Engineer: The target is the phenylalanyl-tRNA synthase alpha chain from Gammaproteobacteria, possibly just one domain: MLVLLLEEFLDKSKSEETMQHLKELADKAKSAINSIENNSLVALDEIRVEYFGKKGHFTQLMQELRNIAAEERPIVGAKINEVKQLVLEFLNTKKAEWEQAELNAKLEKERIDVTLPGKKIEKADYTQLP

The starting antibody Fv, numbered sequentially along each chain, is: VH: EVQLQESGPSLVKPSQTLSLTCSVTGDSITSDILSWIRKFPGNKLEYMGYIFDDGDAEYHPSLKSRISITRDTSKNQHYLQLSSVTTEDTATYYCANLDLEYWGEGTLVTVSA VL: DIVLTQSPATLSVTPGDSVSLSCRASQSVSKNLHWYQQKSHESPRLLIKYASMLESGIPSRFSGSGSGTDFTLSINSVETEDFGMYFCQQSYQMRFTFGGGTKLEIK

Co-folded model of the target and the binder:
Amino acid sequence: MLVLLLEEFLDKSKSEETMQHLKELADKAKSAINSIENNSLVALDEIRVEYFGKKGHFTQLMQELRNIAAEERPIVGAKINEVKQLVLEFLNTKKAEWEQAELNAKLEKERIDVTLPGKKIEKADYTQLP
Amino acid sequence: EVQLQESGPSLVKPSQTLSLTCSVTGDSITSDILSWIRKFPGNKLEYMGYIFDDGDAEYHPSLKSRISITRDTSKNQHYLQLSSVTTEDTATYYCANLDLEYWGEGTLVTVSA
Amino acid sequence: DIVLTQSPATLSVTPGDSVSLSCRASQSVSKNLHWYQQKSHESPRLLIKYASMLESGIPSRFSGSGSGTDFTLSINSVETEDFGMYFCQQSYQMRFTFGGGTKLEIK
Repeated sequence: MLVLLLEEFLDKSKSEETMQHLKELADKAKSAINSIENNSLVALDEIRVEYFGKKGHFTQLMQELRNIAAEERPIVGAKINEVKQLVLEFLNTKKAEWEQAELNAKLEKERIDVTLPGKKIEKADYTQLP
Repeated sequence: EVQLQESGPSLVKPSQTLSLTCSVTGDSITSDILSWIRKFPGNKLEYMGYIFDDGDAEYHPSLKSRISITRDTSKNQHYLQLSSVTTEDTATYYCANLDLEYWGEGTLVTVSA
Repeated sequence: DIVLTQSPATLSVTPGDSVSLSCRASQSVSKNLHWYQQKSHESPRLLIKYASMLESGIPSRFSGSGSGTDFTLSINSVETEDFGMYFCQQSYQMRFTFGGGTKLEIK
């Protein structure tokens, strides 16, 4: 009885360690993304590879399932997949936001070039009387 | 870049053991959790199990009595063995990473007398 | 095991049509639902992960939606290269399961 209860307690501690590690990785990923300067899409993709790539931190976290009792592995694995989805959604939201801002800046620059003083569409302000 | 390639006999007789190899090549694979999946005639896919980098494996309960997934780290290879096969084990067999993002080309195994 | 039911079993369409494929789970899988394409004599190819996230290199005419038990893969203006089998797969439980597939074929 006591030995069985102690073994169950130890298994729960391993699950809790992996869940804490998962939380720490998610927080670090979000912090790294929020620390990117100049909305760099290159830096953002480097973080994606670091965490979600074939050798990424979340990919390697799955190996910790081997230290968890077989009946708990599906639960912990499911939580890892859920957190991966949430962090990746955050990253992709930033990517879309920064891509849209880059597109808007390019379109605004092209619009300004058409209206330069030497080609002023409002040239009529100087030569027309309406 | 990671590449997965299945190999093994394409014909196996009933009651024998089906044995397949998944070879992993690429610039950065030193440890992966790898999966085995099979696709039956009629397009039904079945997830068979996976293996951790230390050799501990998890299996689908319906296969647990007949299946063995093992690895040889020095050869960067993973192995599937399925014992006591019947014609119902005729399928295309694939290896993939745990999250099923990268798949091998697959190998058709026919179980026939 | 979580059962994924795909419908319809077969879709016959003309290139340029837009289509929707359904996947229904026997219990909630949250957003842990993924879509694969498999053409004849090829391996499955991941199209969409986590219900709606388009994989790199996949054309933007593919999109996915849903959460919980009901999921949809949409193809806007089907191209000839899109014909083949489409499968959904859940990762909500580590004992992954697949849907029975939808065959997209030329009318």

Where does it sit?

Analyst: On a mostly helical surface. Heavy-chain residues meet the target's Met62, Gln63 and Leu65, and the basic Lys54, Arg66, Arg73 and Lys84. Light-chain residues lie along the target's helix from Gly77 to Glu89. All structures and binding changes here are computed predictions, not measurements.

Engineer: With that design as the reference, what about light-chain Asn32 to Lys and Tyr50 to Phe?

Analyst: The candidate ranks far worse. Asn32, in CDR-L1, grazes the target's Asn81 and Glu82, while Tyr50, in CDR-L2, rests against its Gln85. Adding a charge and removing a hydroxyl leaves no reliable placement, and either could be responsible.

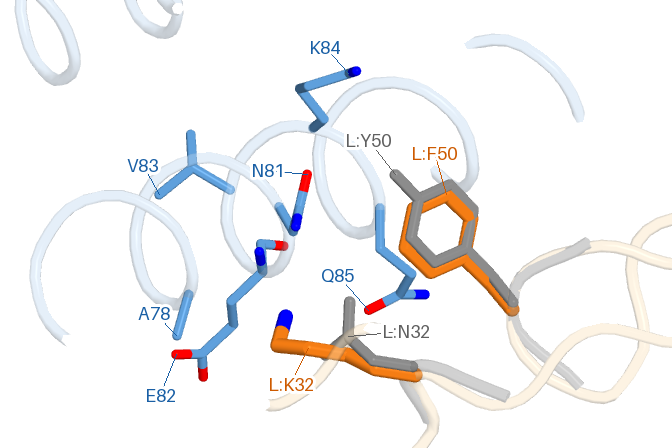
Light-chain Asn32 to Lys and Tyr50 to Phe, overlaid on the earlier pose near target Asn81, Glu82 and Gln85, with old side chains gray, new ones orange and target residues blue. Here and below, any dashes link polar atoms that lie close in one sampled model; the text counts only contacts that most of the models share.

Engineer: And heavy-chain Leu34 to Trp with light-chain Phe96 to Tyr?

Analyst: That ranks better and becomes the reference. Neither position, in CDR-H1 and CDR-L3 respectively, touches the target consistently before or after. Elsewhere, heavy-chain Asp27 gains contact with target Lys54, and heavy-chain Ser31 meets target Lys55 and forms a backbone hydrogen bond to target Gln60. The effect may be indirect, through loop positioning.

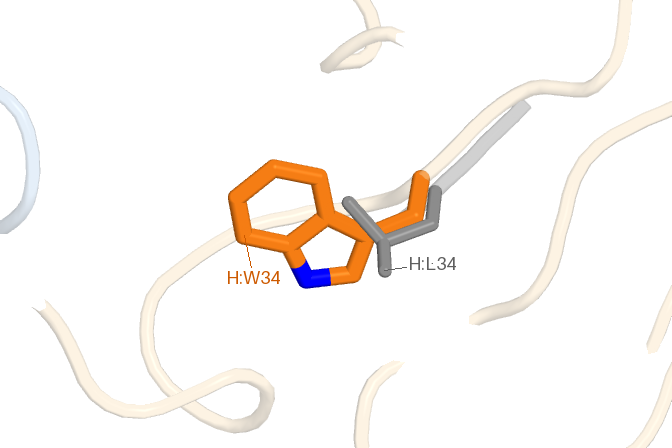
Heavy-chain Leu34 to Trp, with no target residue close enough to draw.

Engineer: What do heavy-chain Asp53 to Tyr and light-chain Tyr50 to Arg do?

Analyst: Predicted binding is much weaker, and the pose becomes uncertain. Asp53, in CDR-H2, has a salt bridge with target Arg66 and a backbone hydrogen bond to target Gln63. Tyrosine cannot supply that charge, and arginine replaces a ring lying against target Gln85 and Leu88.

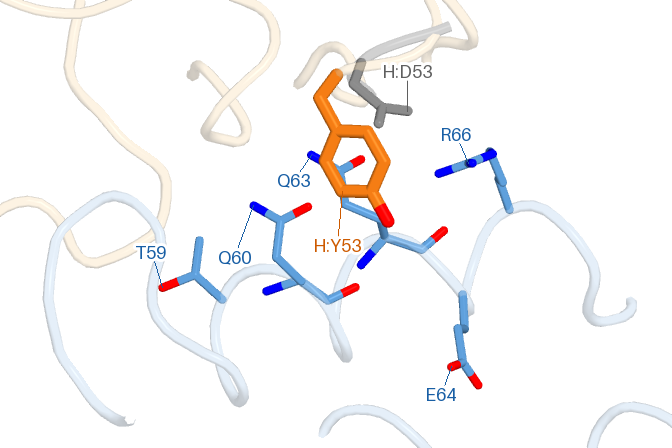
Heavy-chain Asp53 to Tyr, overlaid on the earlier pose near target Gln63 and Arg66.

Engineer: How about heavy-chain Ser31 to Asp and Phe52 to Leu?

Analyst: They rank about level, so the reference stays. Asp31 adds a salt bridge with target Lys55 but lacks serine's bond to target Gln60. In CDR-H2, Leu52 keeps the ring's contacts with target Leu65 and Arg66 but loses Gln63. Gains and losses may cancel.

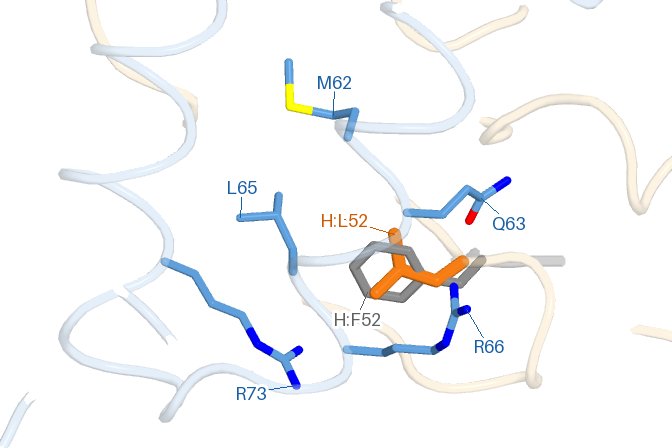
Heavy-chain Phe52 to Leu beside target Gln63, Leu65 and Arg66.

Engineer: Suppose heavy-chain Phe52 to Leu comes with light-chain Asn32 to Phe?

Analyst: Then the candidate ranks far worse, with no trustworthy pose. Since Leu52 is tolerated alongside Asp31, suspicion falls on Phe32. A rigid ring may not fit where asparagine lies against target Asn81.

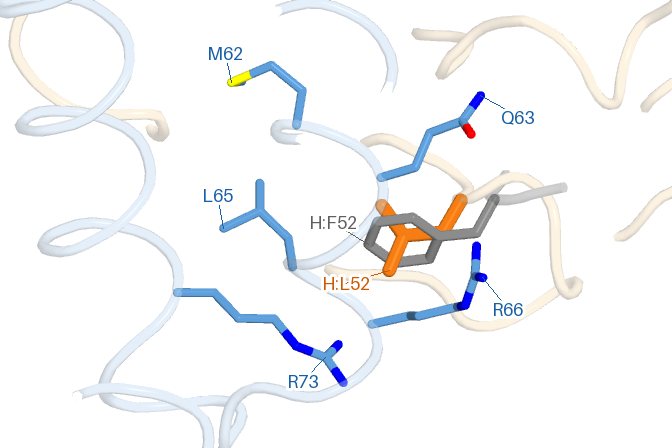
Heavy-chain Phe52 to Leu, with target Met62, Gln63, Leu65 and Arg66.

Engineer: What happens with heavy-chain Ile33 to His and light-chain Tyr50 to His?

Analyst: It is predicted to bind far more weakly, and cannot be placed reliably. Ile33, in CDR-H1, sits against target Met62 and Gln63. A polar histidine may suit methionine poorly, while the other histidine offers target Gln85 and Leu88 a smaller ring.

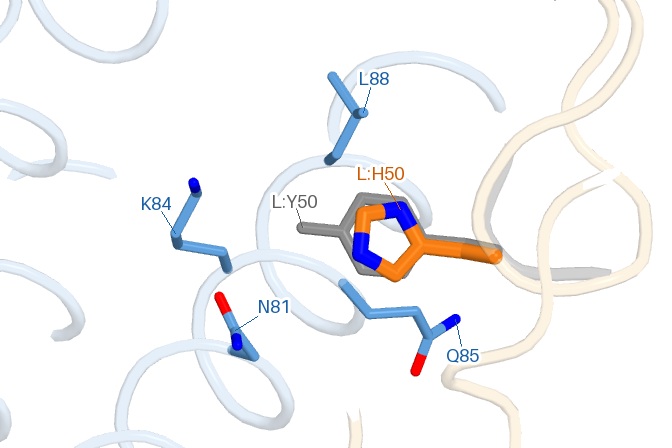
Light-chain Tyr50 to His, overlaid on the earlier pose near target Gln85 and Leu88.

Engineer: And heavy-chain Asp32 to Phe with Asp99 to Asn?

Analyst: This ranks far below the reference. Asp32 has a backbone hydrogen bond to target Gln63, and Asp99, in CDR-H3, a salt bridge with target Lys84. The candidate has no dependable pose, perhaps because the ring disturbs CDR-H1 or because neutral asparagine gives up the charge pairing.

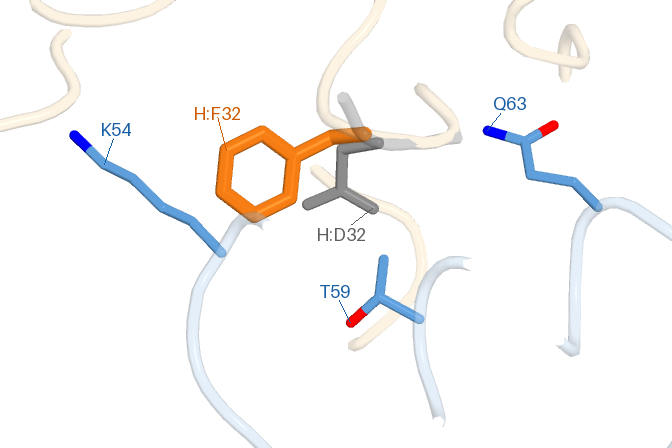
Heavy-chain Asp32 to Phe, overlaid on the earlier pose near target Lys54, Thr59 and Gln63.

Engineer: What about heavy-chain Asp54 to Asn and light-chain Tyr92 to Phe?

Analyst: Predicted binding is essentially unchanged, and neither is kept. Asn54 still touches target Arg66, without the salt bridge, and either ring at 92 only brushes target Ala78. Heavy-chain Ser31 also loses its bond to target Gln60, and heavy-chain Asp56 its bridge to target Arg73. Neighbouring acids may cushion these losses.

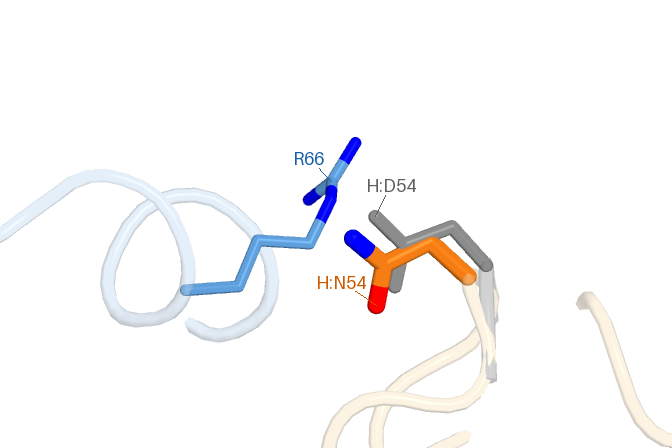
Heavy-chain Asp54 to Asn beside target Arg66.

Engineer: How do light-chain Gln93 to Ile and Met94 to Leu fare?

Analyst: The pair ranks better and is carried forward. In CDR-L3, Ile93 meets target Pro74, a nonpolar contact that glutamine lacks. Leu94 only skims target Met62, Leu65 and Pro74, whereas methionine presses against Met62 and Gly77. Light-chain Asn32 gains a hydrogen bond to target Asn81's backbone, and light-chain Tyr96 also bonds to Asn81, so the loops may settle more favorably.

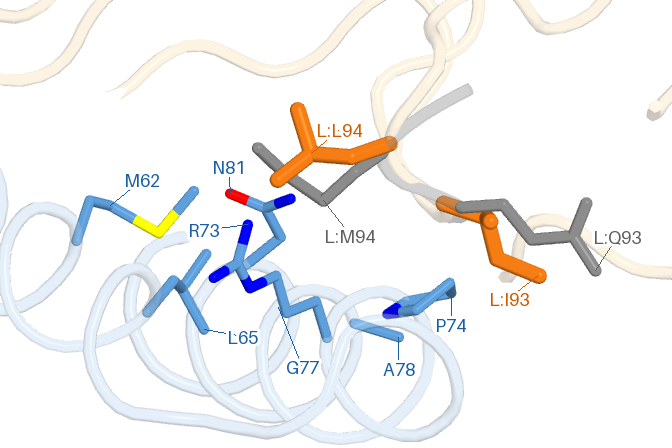
Light-chain Gln93 to Ile and Met94 to Leu near target Met62, Leu65, Pro74 and Gly77.

Engineer: What of heavy-chain Ser31 to Gln with Ile33 to His?

Analyst: The ranking is far worse, and the pose is unresolved. Ser31 normally touches target Lys55, and Ile33 target Met62 and Gln63. His33 has now fared badly with different partners, which suggests a nonpolar side chain matters there, without proving it.

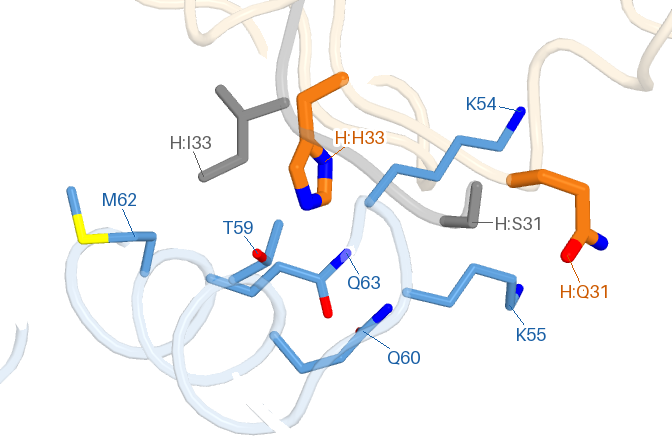
Heavy-chain Ser31 to Gln and Ile33 to His near target Lys55, Met62 and Gln63.

Engineer: And heavy-chain Gly26 to Ser with Phe52 to Ile?

Analyst: Binding is predicted to be much weaker. Ser26 loses glycine's faint contact with target Lys54, and Ile52 keeps target Leu65 and Arg66 but not Gln63. Heavy-chain Asp54's bridge to Arg66 disappears, as do the bonds from light-chain Asn32 and Tyr96 to target Asn81. Such distant losses suggest the whole Fv shifts.

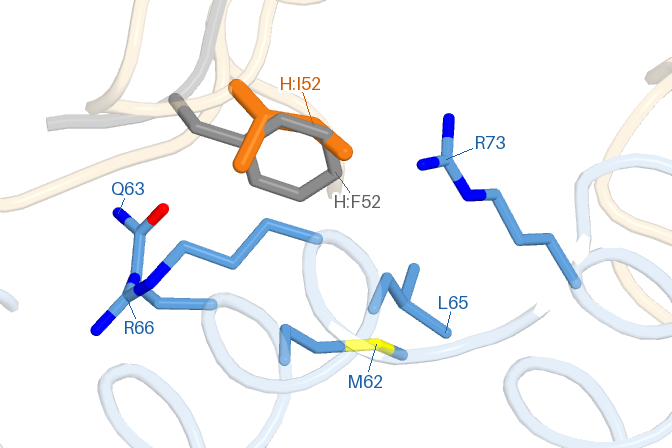
Heavy-chain Phe52 to Ile beside target Gln63, Leu65 and Arg66.

Engineer: What comes of heavy-chain Ile33 to Glu and light-chain Ser91 to Lys?

Analyst: They rank much worse, with no clear docking position. Glutamate would put a charge beside target Met62. Lysine is far longer than Ser91, which makes a backbone hydrogen bond to target Asn81, so crowding is also plausible.

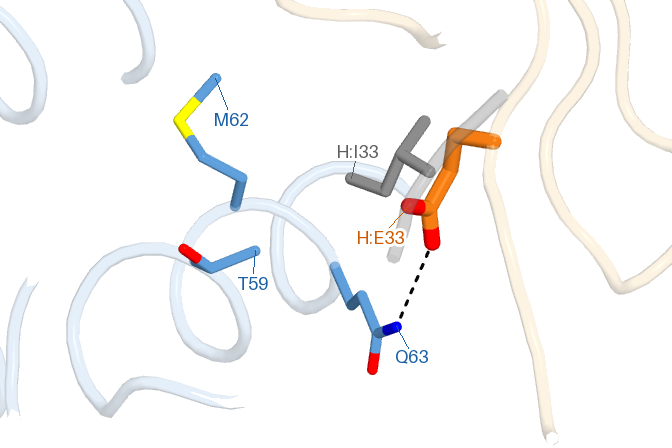
Heavy-chain Ile33 to Glu near target Thr59, Met62 and Gln63.

Engineer: How about light-chain Asn32 to Leu and Ser52 to Asn?

Analyst: This candidate is predicted to bind more tightly and becomes the reference. Leu32 gives up the hydrogen bond to target Asn81's backbone, but lies against Asn81, Glu82 and Gln85. Even polar side chains have carbon stems that leucine can cover. Position 52, in CDR-L2, makes no lasting contact either way, so Leu32 is the likelier contributor, though it is not isolated.

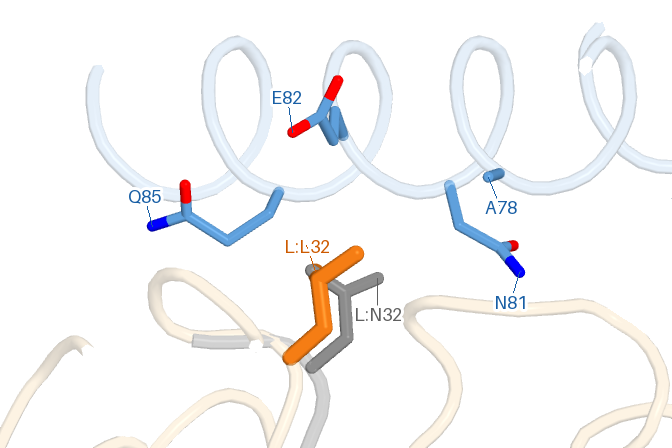
Light-chain Asn32 to Leu beside target Asn81, Glu82 and Gln85.

Engineer: What about heavy-chain Phe52 to Glu and light-chain Tyr96 to Leu?

Analyst: That ranks far worse and yields no credible pose. Glutamate might seem suited to target Arg66, but it replaces a ring that also covers target Gln63 and Leu65. Leucine, meanwhile, lacks the hydroxyl with which tyrosine can bond to target Asn81.

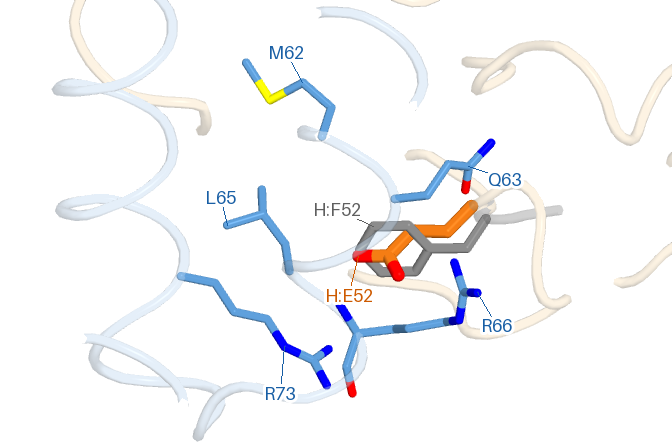
Heavy-chain Phe52 to Glu, overlaid on the earlier pose near target Gln63, Leu65 and Arg66.

Engineer: And heavy-chain Asp56 to Trp with light-chain Leu32 to Arg?

Analyst: Predicted binding weakens sharply, and the placement is doubtful. Tryptophan cannot reproduce Asp56's salt bridge with target Arg73. Arginine replaces leucine's fit against target Asn81, Glu82 and Gln85, and as with lysine earlier, nearby Glu82 does not rescue the candidate.

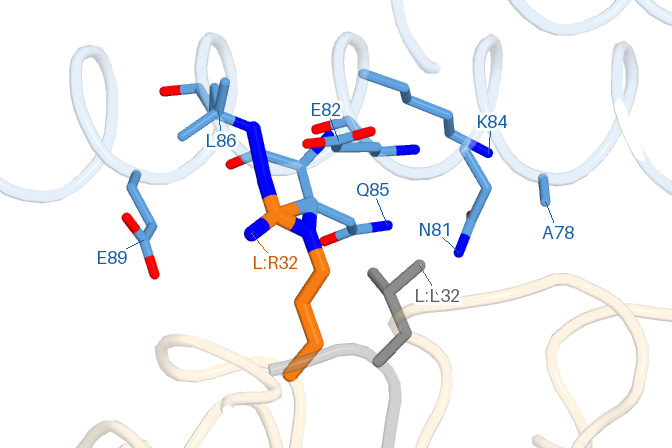
Light-chain Leu32 to Arg near target Asn81, Glu82, Lys84 and Gln85.

Engineer: What do heavy-chain Asp53 to Gly and light-chain Leu32 to Met give?

Analyst: A worse ranking. Gly53 loses the bridge to target Arg66 and the hydrogen bond to target Gln63, which it now only grazes. Met32 keeps target Asn81 and Glu82 but misses Gln85, and heavy-chain Ser31 leaves target Lys55. Both mutations thin the interface, so both may cost something.

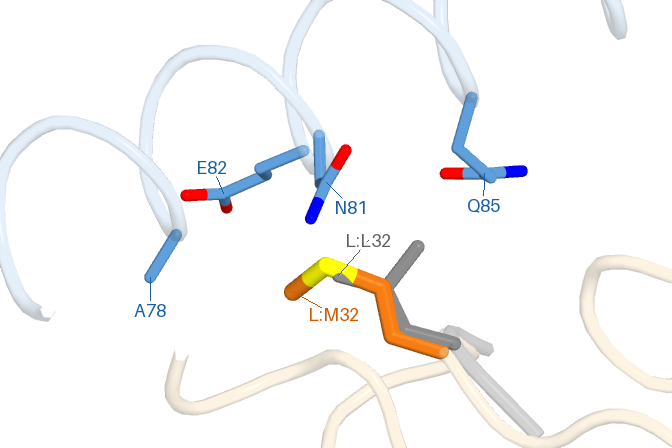
Light-chain Leu32 to Met beside target Asn81, Glu82 and Gln85.

Engineer: And heavy-chain Phe52 to Ile with light-chain Lys49 to Met?

Analyst: It is predicted to bind more weakly. Ile52 retains target Gln63, Leu65 and Arg66, while Met49, in the framework, loses lysine's slight touch on target Leu88. Heavy-chain Glu58 gains target Ala70, but heavy-chain Ser31 loses target Lys55, and heavy-chain Asp54 its bridge to Arg66. That bridge goes in both Ile52 candidates, so isoleucine may alter how CDR-H2 sits.

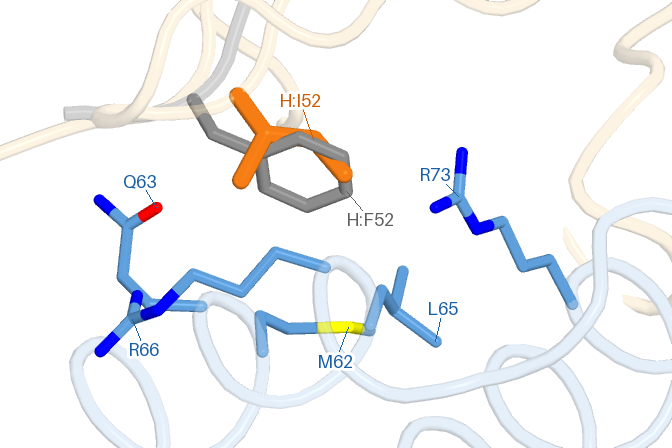
Heavy-chain Phe52 to Ile near target Gln63, Leu65, Arg66 and Arg73.

Engineer: Which design comes out best overall?

Analyst: The one carrying heavy-chain Leu34 to Trp and light-chain Asn32 to Leu, Ser52 to Asn, Gln93 to Ile, Met94 to Leu and Phe96 to Tyr. It ranks far better than the start, with a confidently predicted interface.

Its sequence is: VH: EVQLQESGPSLVKPSQTLSLTCSVTGDSITSDIWSWIRKFPGNKLEYMGYIFDDGDAEYHPSLKSRISITRDTSKNQHYLQLSSVTTEDTATYYCANLDLEYWGEGTLVTVSA VL: DIVLTQSPATLSVTPGDSVSLSCRASQSVSKLLHWYQQKSHESPRLLIKYANMLESGIPSRFSGSGSGTDFTLSINSVETEDFGMYFCQQSYILRYTFGGGTKLEIK

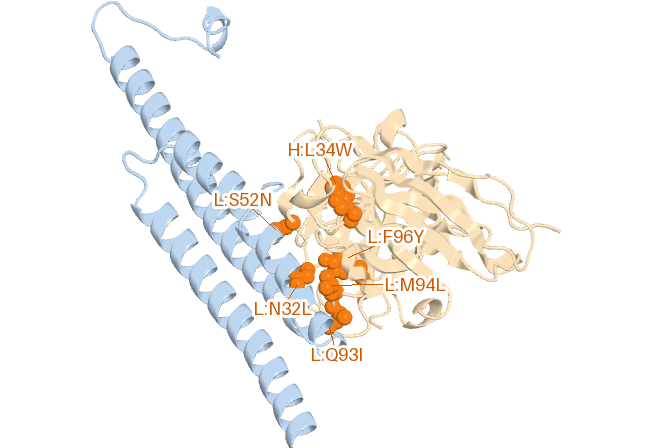
The final complex, with the target pale blue, the binder pale orange and side chains that differ from the start as orange spheres.

Engineer: So what does this target want from a binder?

Analyst: The predictions favor acids facing its basic residues: heavy-chain Asp53 and Asp54 at target Arg66, heavy-chain Asp56 and Glu58 at target Arg73, and heavy-chain Asp99 at target Lys84, although Asp54's charge looks dispensable. They favor nonpolar heavy-chain Ile33, Phe52 and Leu98 over the target's Met62, Gln63 and Leu65.

Along the other helix, they favor a medium-sized aliphatic residue, light-chain Leu32, against target Asn81, Glu82 and Gln85. Light-chain Tyr50 covers target Gln85 and Leu88, while light-chain Ser91 and Tyr96 hydrogen-bond to target Asn81.

They disfavor polar or charged replacements at heavy-chain 33, isoleucine or glutamate at heavy-chain 52, basic residues or phenylalanine at light-chain 32, and replacing heavy-chain Asp53 or light-chain Tyr50. Because the mutations come in pairs, each of these preferences remains an inference.